# Reading a minibinder's interface with an SMI1/KNR4 protein

We start with a helical, 75-residue minibinder that lays its third helix against an SMI1/KNR4 family protein from Streptomyces.

Here is the target: MMIGDKEGSPSMDALRRLMPPHEGAGEVVDWPRVERAWGLRFPTDFKEFAAVYGAGSMDSHLSLMVPEISAEGRPYGEMEEETLLAQDEWDDDAVAKPEGVTAGAESLLTWGVSAGADLLCWLAQDENPDLWPVVVRIHSKDEWVLYPCGMAEFLRRLIVDDFDDYPLSLELNSGHASPRFLTHAEQRRIRESGRNPWEGIID

And here is the starting binder: MTLTEKKMQQIKDKLGIPDNSLYVKVFLELIVNAMDSKKEGKEKKLKKYIRHKAIIHGLPVEEVIKAVAEVSGLS

Predicted starting complex, target first:
């Protein structure tokens, strides 16, 4: 490819090494249509993640979602629903918010969910989506924690255990090993063949 | 076949779930948590866990919620 160094971010390059996509991974997304329907632009690393991996799960513990549109051209699907749920949690007075953050709930956009019921979001305030930090509602702590990095870097750090405090309620099954990523379609294909999609993952 | 086994088979058939230990464990865990949550009045928190498990395993979310609710006596 002649456009070279702009095709992938360093964090996405690291992800591909740490968590190689299986054959058939990745989705083709009509980003202009999706972005018009959703009323915002998505981060570059998220678009690359969708192209390389698609919607799916890491180690049966963490799922990454891709935005969908209804037949009527509106935001739809799991990502839309989990975003609405995250906004409700943000408005809950009992849940601690990150110090110094003045954002309203409308700034939250959920990109991932965990087996521990954590919500992995962006704080989507900046007009440049590549500057959106990750903010996680950590269920076991009943609090929101801000991480000054993008999604791909967050995932890289998660895999290599590069956080002082683990940012999810439950650790990935693989620990320090390469996690298995399976698209939802590949999980279904393996499941329908009578096999365990997560066979070999040590807990 | 017991009533519980019948309900589990109906869920597995409806969702296309193979007969293996992972999905038996996943659904049994959800059913047990649903029954405990009903006793404690924590059905809202349980629905959140069910949603995330369904999403993670690429299962139809609303059908999983419905199936677990039916087996567990949740409303």
């Amino acid at each position: 490819m002649m456009i070279g160094d702009k095709e992938g971010s360093p964090s996405m390059d690291a992800l591909r090494r740490l968590m190689p996509p299986h054959e058939g991974a990745g989705e083709v997304v009509d980003w202009p249509r999706v972005e018009r329907a959703w009323g915002l632009r998505f981060p570059t690393d998220f678009k690359e993640f969708a192209a390389v991996y698609g919607a799916g799960s890491m180690d049966s513990h963490l799922s990454l979602m891709v935005p969908e549109i209804s037949a009527e051209g509106r935001p739809y699907g799991e990502m839309e629903e989990e975003t609405l749920l995250a906004q409700d949690e943000w408005d809950d007075d009992a849940v601690a918010k990150p110090e110094g953050v003045t954002a309203g709930a409308e700034s939250l956009l959920t990109w991932g969910v965990s087996a521990g019921a954590d919500l992995l979001c962006w704080l989507a305030q900046d007009e440049n989506p590549d500057l959106w930090p990750v903010v996680v509602r950590i269920h076991s702590k009943d609090e929101w924690v801000l991480y000054p990095c993008g999604m791909a870097e967050f995932l890289r750090r998660l895999i290599v255990d590069d956080f002082d405090d683990y940012p999810l309620s439950l650790e990935l099954n693989s620990g320090h090993a390469s996690p298995r990523f399976l698209t939802h379609a590949e999980q279904r294909r393996i499941r329908e063949s009578g096999r365990n999609p997560w066979e070999g993952i040590i807990d | 076949m017991t009533l519980t086994e019948k309900k589990m088979q109906q869920i597995k058939d409806k969702l296309g779930i193979p007969d293996n230990s992972l999905y038996v464990k996943v659904f049994l865990e959800l059913i047990v948590n649903a029954m405990d949550s009903k006793k404690e009045g924590k059905e809202k928190k349980l629905k959140k866990y069910i949603r995330h498990k369904a999403i993670i395993h690429g299962l139809p979310v609303e059908e999983v919620i419905k199936a677990v609710a039916e087996v567990s006596g949740l409303s």

Along helix 3, Lys48 pairs with target Glu89, Arg51 pairs with target Glu81 and Glu82, and Ile56 nestles against target Ser114 and Ala115. From helix 2, Tyr23 leans on target Arg191 and Pro197. Every structure and binding verdict here comes from computation, not experiment. Mutations are always in the binder, and we compare each variant with the reference, the best design so far.

## Helix 3 and its surroundings

Our first variant, Tyr49Glu, leaves predicted affinity about level. The tyrosine rests on target Gly116 and Ala117, whereas glutamate only grazes Ala117 and His139. The ring seems dispensable, but we keep the reference.

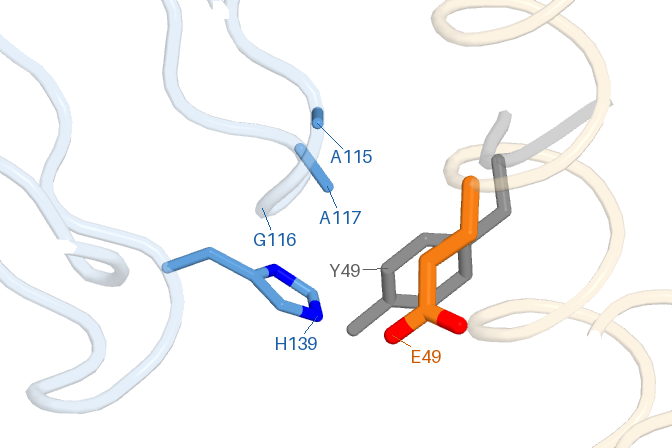
Tyr49Glu, with the old side chain gray and the new one orange, beside target Gly116, Ala117 and His139 in blue. Dashes in these pictures mark polar contacts in a single prediction; the description keeps to bonds found in a majority of the models.

Versus that reference, Tyr23Arg with Gly58Lys and Leu59Trp is predicted to bind far worse. All three positions lie near target Arg191, so added positive charge and bulk may be unwelcome. With no reliable bound structure, that remains a guess.

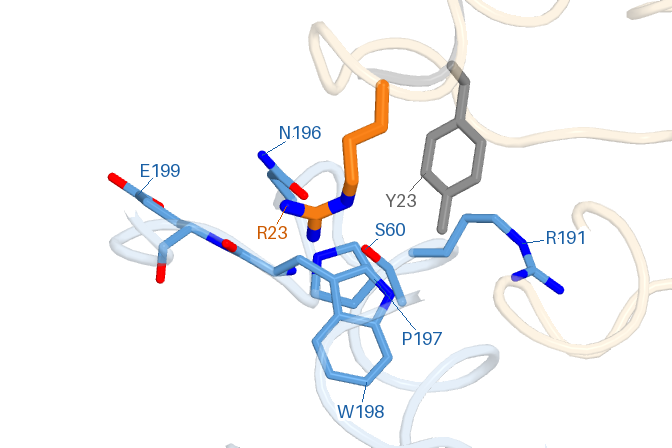
Tyr23Arg, laid onto the earlier design's pose, near target Arg191, Pro197 and Trp198.

Carrying Glu40Pro, the binder improves in predicted binding and becomes the reference. Neither loop residue holds on to the target, but the pose shifts: binder Tyr23 trades target Arg191 for Asp59 and Ser60, and binder Pro18 reaches target Asn196. Proline may act indirectly, by stiffening its loop.

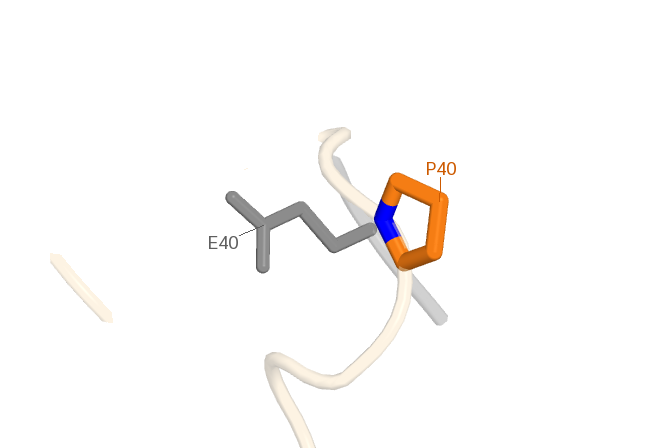
Glu40Pro, with the old binder laid onto the new pose and no target residue near enough to draw.

Once Ser21Gly and Lys44Leu are introduced, the modelled interaction weakens sharply, and we discard them. In the reference, loop residue Ser21 brushes target Ser60, Ile201 and Asp203, while Lys44 on helix 3 forms a salt bridge with target Asp88. Leucine cannot make that bridge, and glycine may loosen the loop, but the variant's placement is too uncertain to tell.

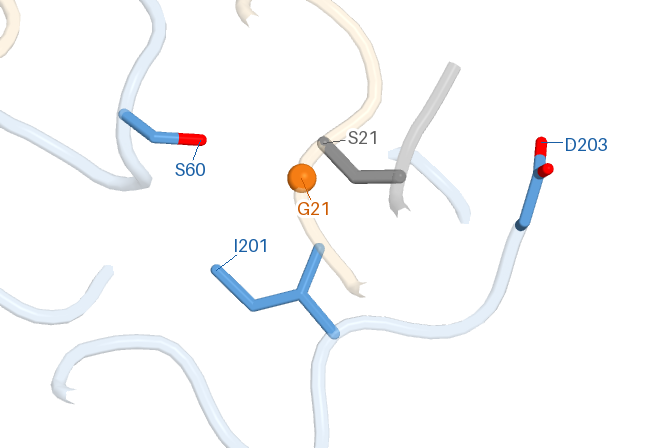
Ser21Gly, laid onto the earlier design's pose, near target Ser60, Ile201 and Asp203.

## The loop before helix 2

The outcome of Pro18Ala with Asn20Asp is a predicted gain in binding, and both carry forward. Alanine keeps proline's contact with target Asn196 but gives up Pro197, and position 20 stops grazing target Asp203. These contacts don't explain the gain.

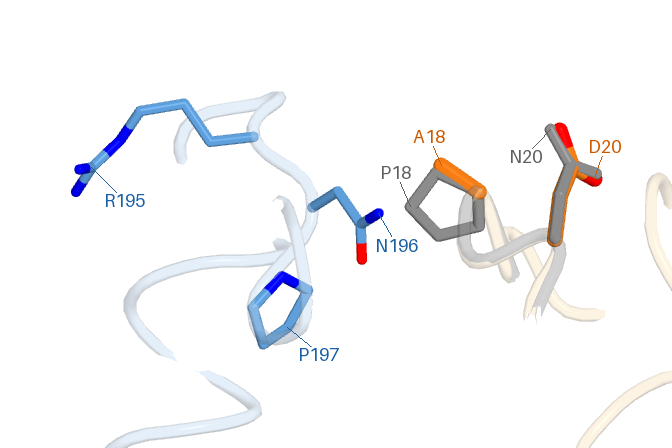
Pro18Ala and Asn20Asp, with target Arg195, Asn196 and Pro197.

The next variant, Ala18Leu, raises predicted affinity and becomes the reference. Alanine rests against target Asn196 alone, while leucine also reaches Arg195. This mutation comes by itself, so it earns the credit, probably because its longer side chain covers more of that target loop.

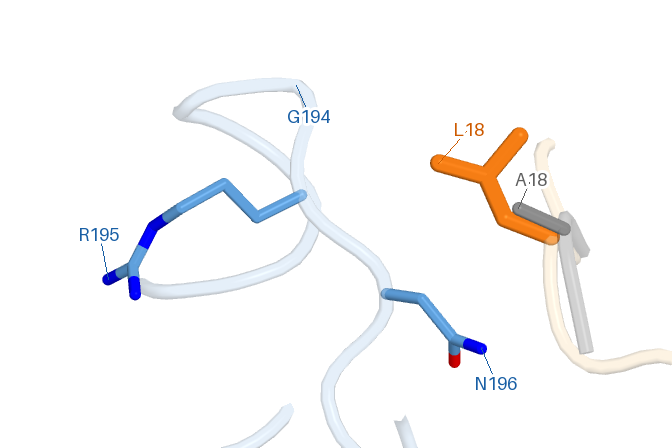
Ala18Leu beside target Gly194, Arg195 and Asn196.

Against the reference, Gly16Glu with Val24Ile and Leu59Met is computed to bind far worse. Position 16 stops grazing target Arg191, position 24 moves from brushing target Ser60 to leaning on Arg191, and position 59 still only skims that arginine. The pose shifts, Leu18 loses its contacts, and binder Asp19 loses a hydrogen bond to target Ser60. Releasing this loop may be the cost, though we can't blame any one mutation.

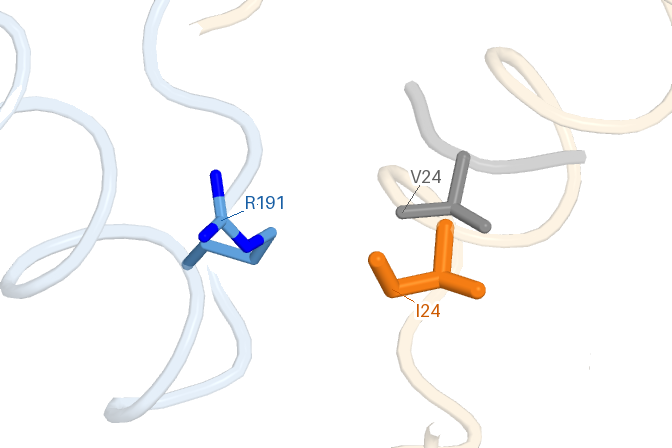
Val24Ile near target Arg191, with the old binder laid onto the new pose.

## The helices and the loop after helix 3

With Val24Gln, Lys48Ala and Ile56Thr, the binder is badly impaired in predicted binding. Gln24 has no lasting contact. Ala48 gives up lysine's salt bridge to target Glu89, its packing against Leu85 and Ala117, and its hydrogen bond to the Ala117 backbone. Thr56 stays against target Ser114 and Ala115 but swaps a hydrogen bond to Gln187 for one to the Ser60 backbone. The pose shifts and binder Leu18 and Asp19 let go, so several losses may add up.

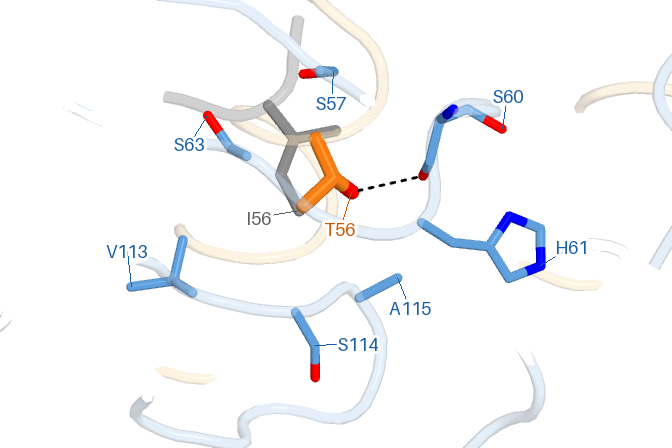
Ile56Thr among target Ser57, Ser60, His61, Ser114 and Ala115.

When Phe27Ala and Gly58Ala go in, the modelled interaction weakens greatly, so the reference stays. Position 27 loses its hold on target Ala115, while Ala58 settles against target His184 and Gln187, which glycine only grazes. Binder Leu18 and Asp19 again lose contacts, which may outweigh that local gain.

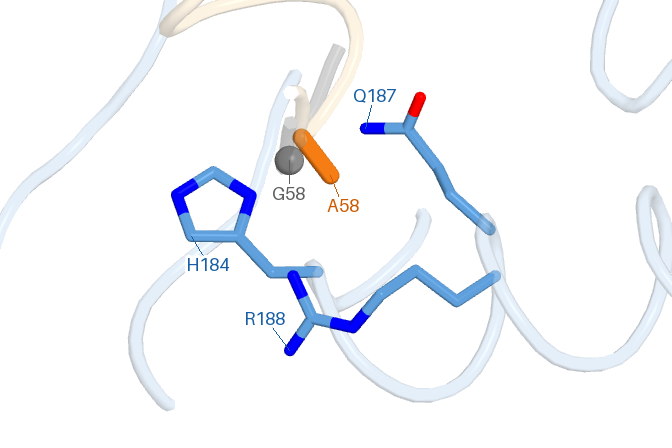
Gly58Ala beside target His184, Gln187 and Arg188.

The result of Leu22Ile, Lys39Glu and Gly58Ala is a predicted gain in binding, and we keep all three. Positions 22 and 39 have no lasting target contact before or after. Ala58 rests on target His184, and its backbone hydrogen-bonds to Arg191. That plausibly helps, but the same alanine has now appeared in both a loss and a gain, so its company matters.

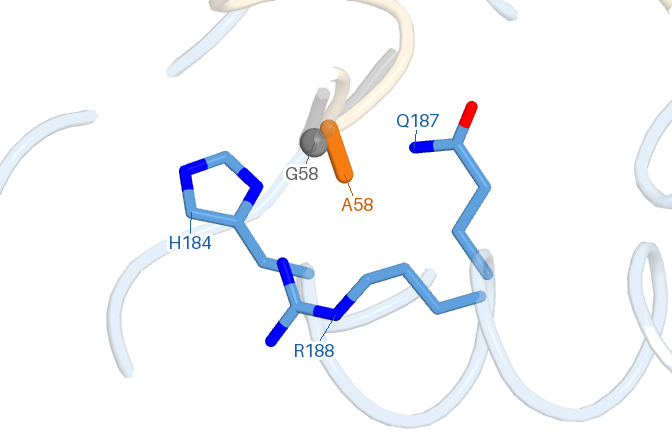
Gly58Ala in this variant, with target His184, Gln187 and Arg188.

The variant pairing Leu18Phe with Arg51Glu suffers a large loss of predicted affinity. Phenylalanine keeps leucine's contacts and adds target Gly194. Arg51 lies against target Glu81 and forms a salt bridge with Glu82, whereas glutamate puts a negative charge beside both. Repulsion is the likelier cause, although neither mutation is tested alone.

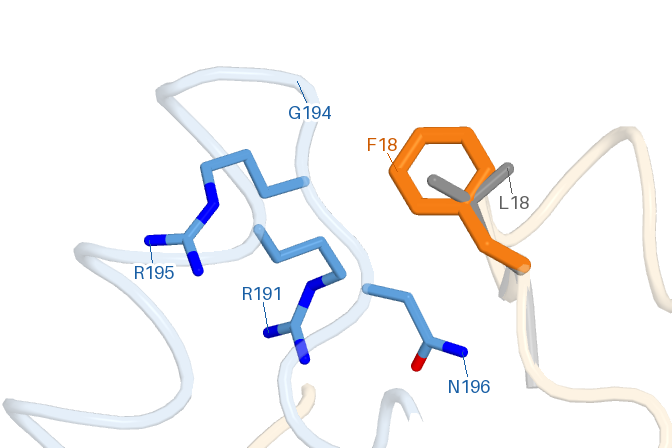
Leu18Phe near target Arg191, Gly194, Arg195 and Asn196.

## The edges of the interface

Compared with the reference, Val61Leu is expected to bind about equally well, and we leave it behind. Neither side chain at this helix 4 position engages the target, which fits the result.

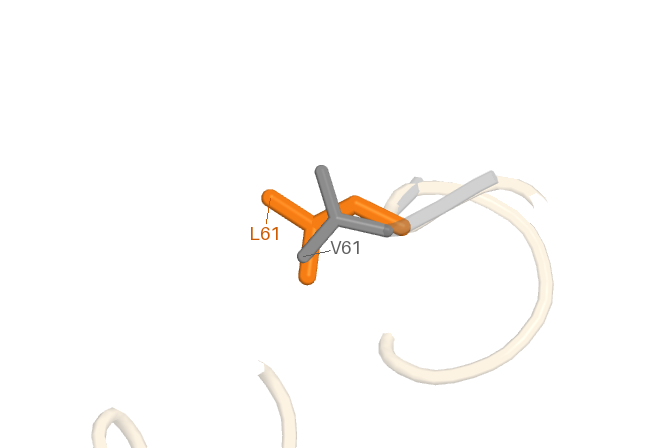
Val61Leu, with no target residue near enough to draw.

Carrying Ile22Met, Phe27Ala and Lys53Leu, the binder improves in predicted binding and becomes the reference. Unlike isoleucine, Met22 reaches target Asp203, through both packing and a backbone hydrogen bond. Ala27 this time keeps the contact with target Ala115, so the ring is evidently not essential. Position 53 stays clear of the target. Met22 is a tempting explanation, but it isn't isolated.

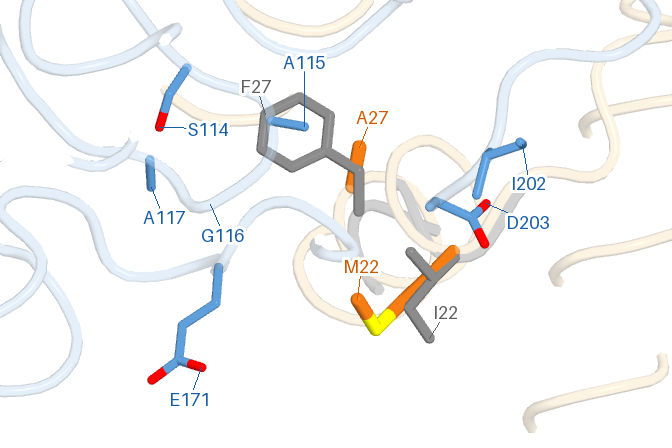
Phe27Ala and Ile22Met, with target Ala115, Gly116, Ile202 and Asp203.

Once Asp19Asn, His57Tyr and Ala58Ser are introduced, the modelled interaction stays about as strong. Asn19 keeps aspartate's contacts with target Ser60 and Trp198, Tyr57 adds packing against both, and Ser58 adds hydrogen bonds to target His184 and Gln187. Binder Leu18, Ser21 and Ala27 meanwhile lose contacts, perhaps cancelling the additions. The reference stands.

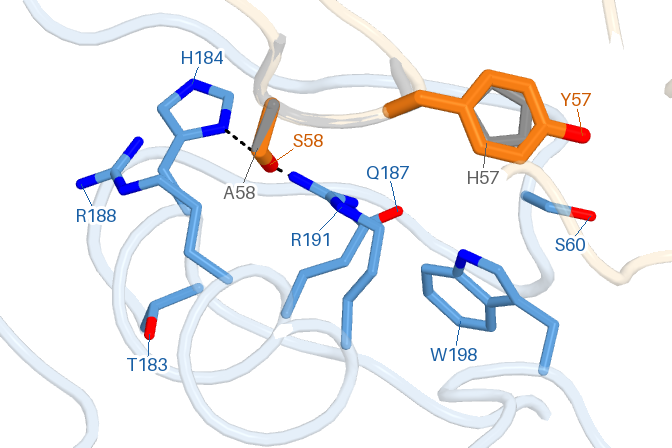
Ala58Ser and His57Tyr, with target Ser60, His184, Gln187, Arg191 and Trp198.

The outcome of Met22Glu, Glu39Lys and Ser72Gly is no real change in predicted binding, and none is kept. Position 22 trades target Asp203 for Leu172, which binder Tyr23 now touches too. Positions 39 and 72 remain out of contact. So methionine doesn't seem to be required.

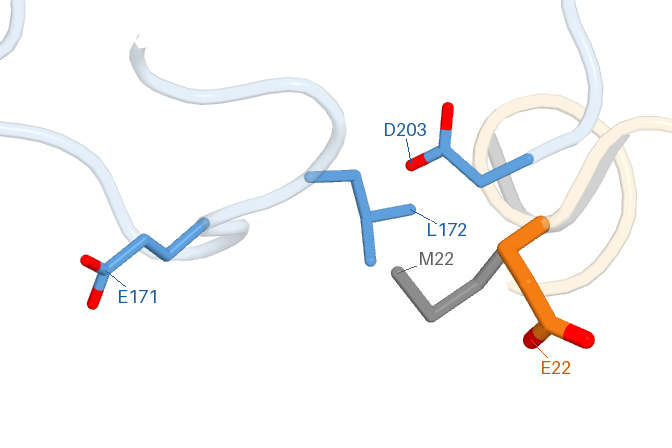
Met22Glu near target Glu171, Leu172 and Asp203.

## The binding face of helix 3

The variant with Met22Phe, Lys48Gly and Ile56Phe loses predicted affinity. Phe22 keeps target Asp203 and adds Leu170. Gly48 forfeits all of lysine's contacts, including the bridge to target Glu89, and may destabilize the helix. Phe56 still lies against target Ser114 and Ala115 but loses the backbone hydrogen bond to Ser57. Either helix 3 mutation could be responsible.

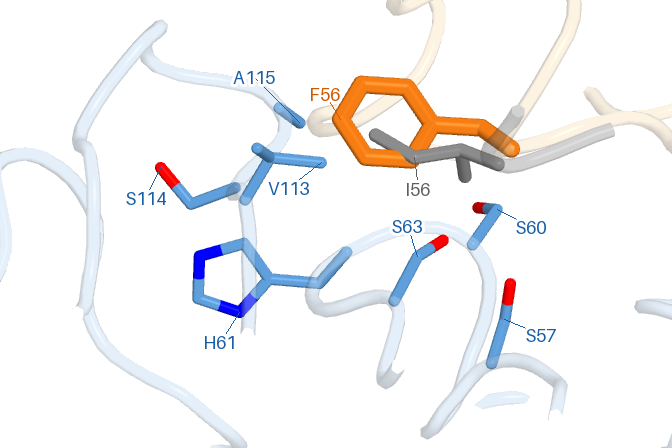
Ile56Phe among target Ser57, Ser63, Val113, Ser114 and Ala115.

Versus the reference, Ile55Tyr is predicted to bind about as well, and it isn't adopted. Both side chains lie against target Glu78 and Glu82. Tyrosine exchanges target Val113 for Met65 and hydrogen-bonds to Glu82, while binder Tyr23 loses target Leu170. It looks like an even trade.

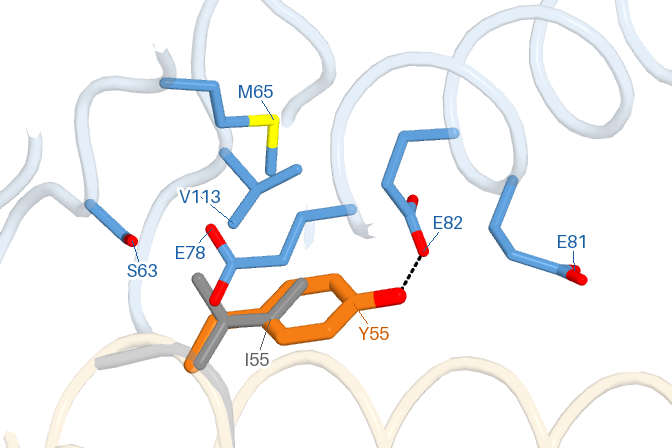
Ile55Tyr beside target Met65, Glu78, Glu82 and Val113.

## What this target wants

Our best design carries Pro18Leu, Asn20Asp, Leu22Met, Phe27Ala, Lys39Glu, Glu40Pro, Lys53Leu and Gly58Ala. It is predicted to bind far better than the start, with a confidently modelled interface.

Here is its sequence: MTLTEKKMQQIKDKLGILDDSMYVKVALELIVNAMDSKEPGKEKKLKKYIRHLAIIHALPVEEVIKAVAEVSGLS

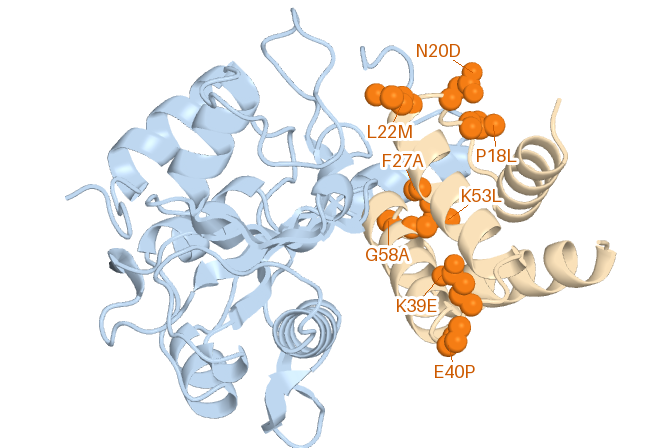
The final complex, with the target pale blue, the binder pale orange and side chains that differ from the start as orange spheres.

The predictions favor positive charge along helix 3, where binder Lys44, Lys48 and Arg51 meet target Asp88, Glu89 and Glu82. Beside them, binder His52 hydrogen-bonds to Glu82, and hydrophobic Ile55 and Ile56 cover the target stretch from Val113 to Ala115. Position 55 also accepts tyrosine.

Around that core, they favor leucine over alanine at binder position 18, against target Arg195 and Asn196, and a hydrogen-bonding side chain at 19 for target Ser60. The best design also keeps aromatic Tyr23 against target Asp59, Ser60 and His61, and places a small residue at 58 against target His184 and Gln187. Proline at 40 helps without touching the target, while positions 22 and 49 appear tolerant.

The predictions argue against removing the helix 3 positive charges, putting an acid beside target Glu81 and Glu82, crowding target Arg191 with bulky or positive residues, replacing binder Ile56 with threonine or phenylalanine, and dislodging the loop that holds binder Leu18 and Asp19. Each of those warnings comes from combined mutations, so each remains an inference.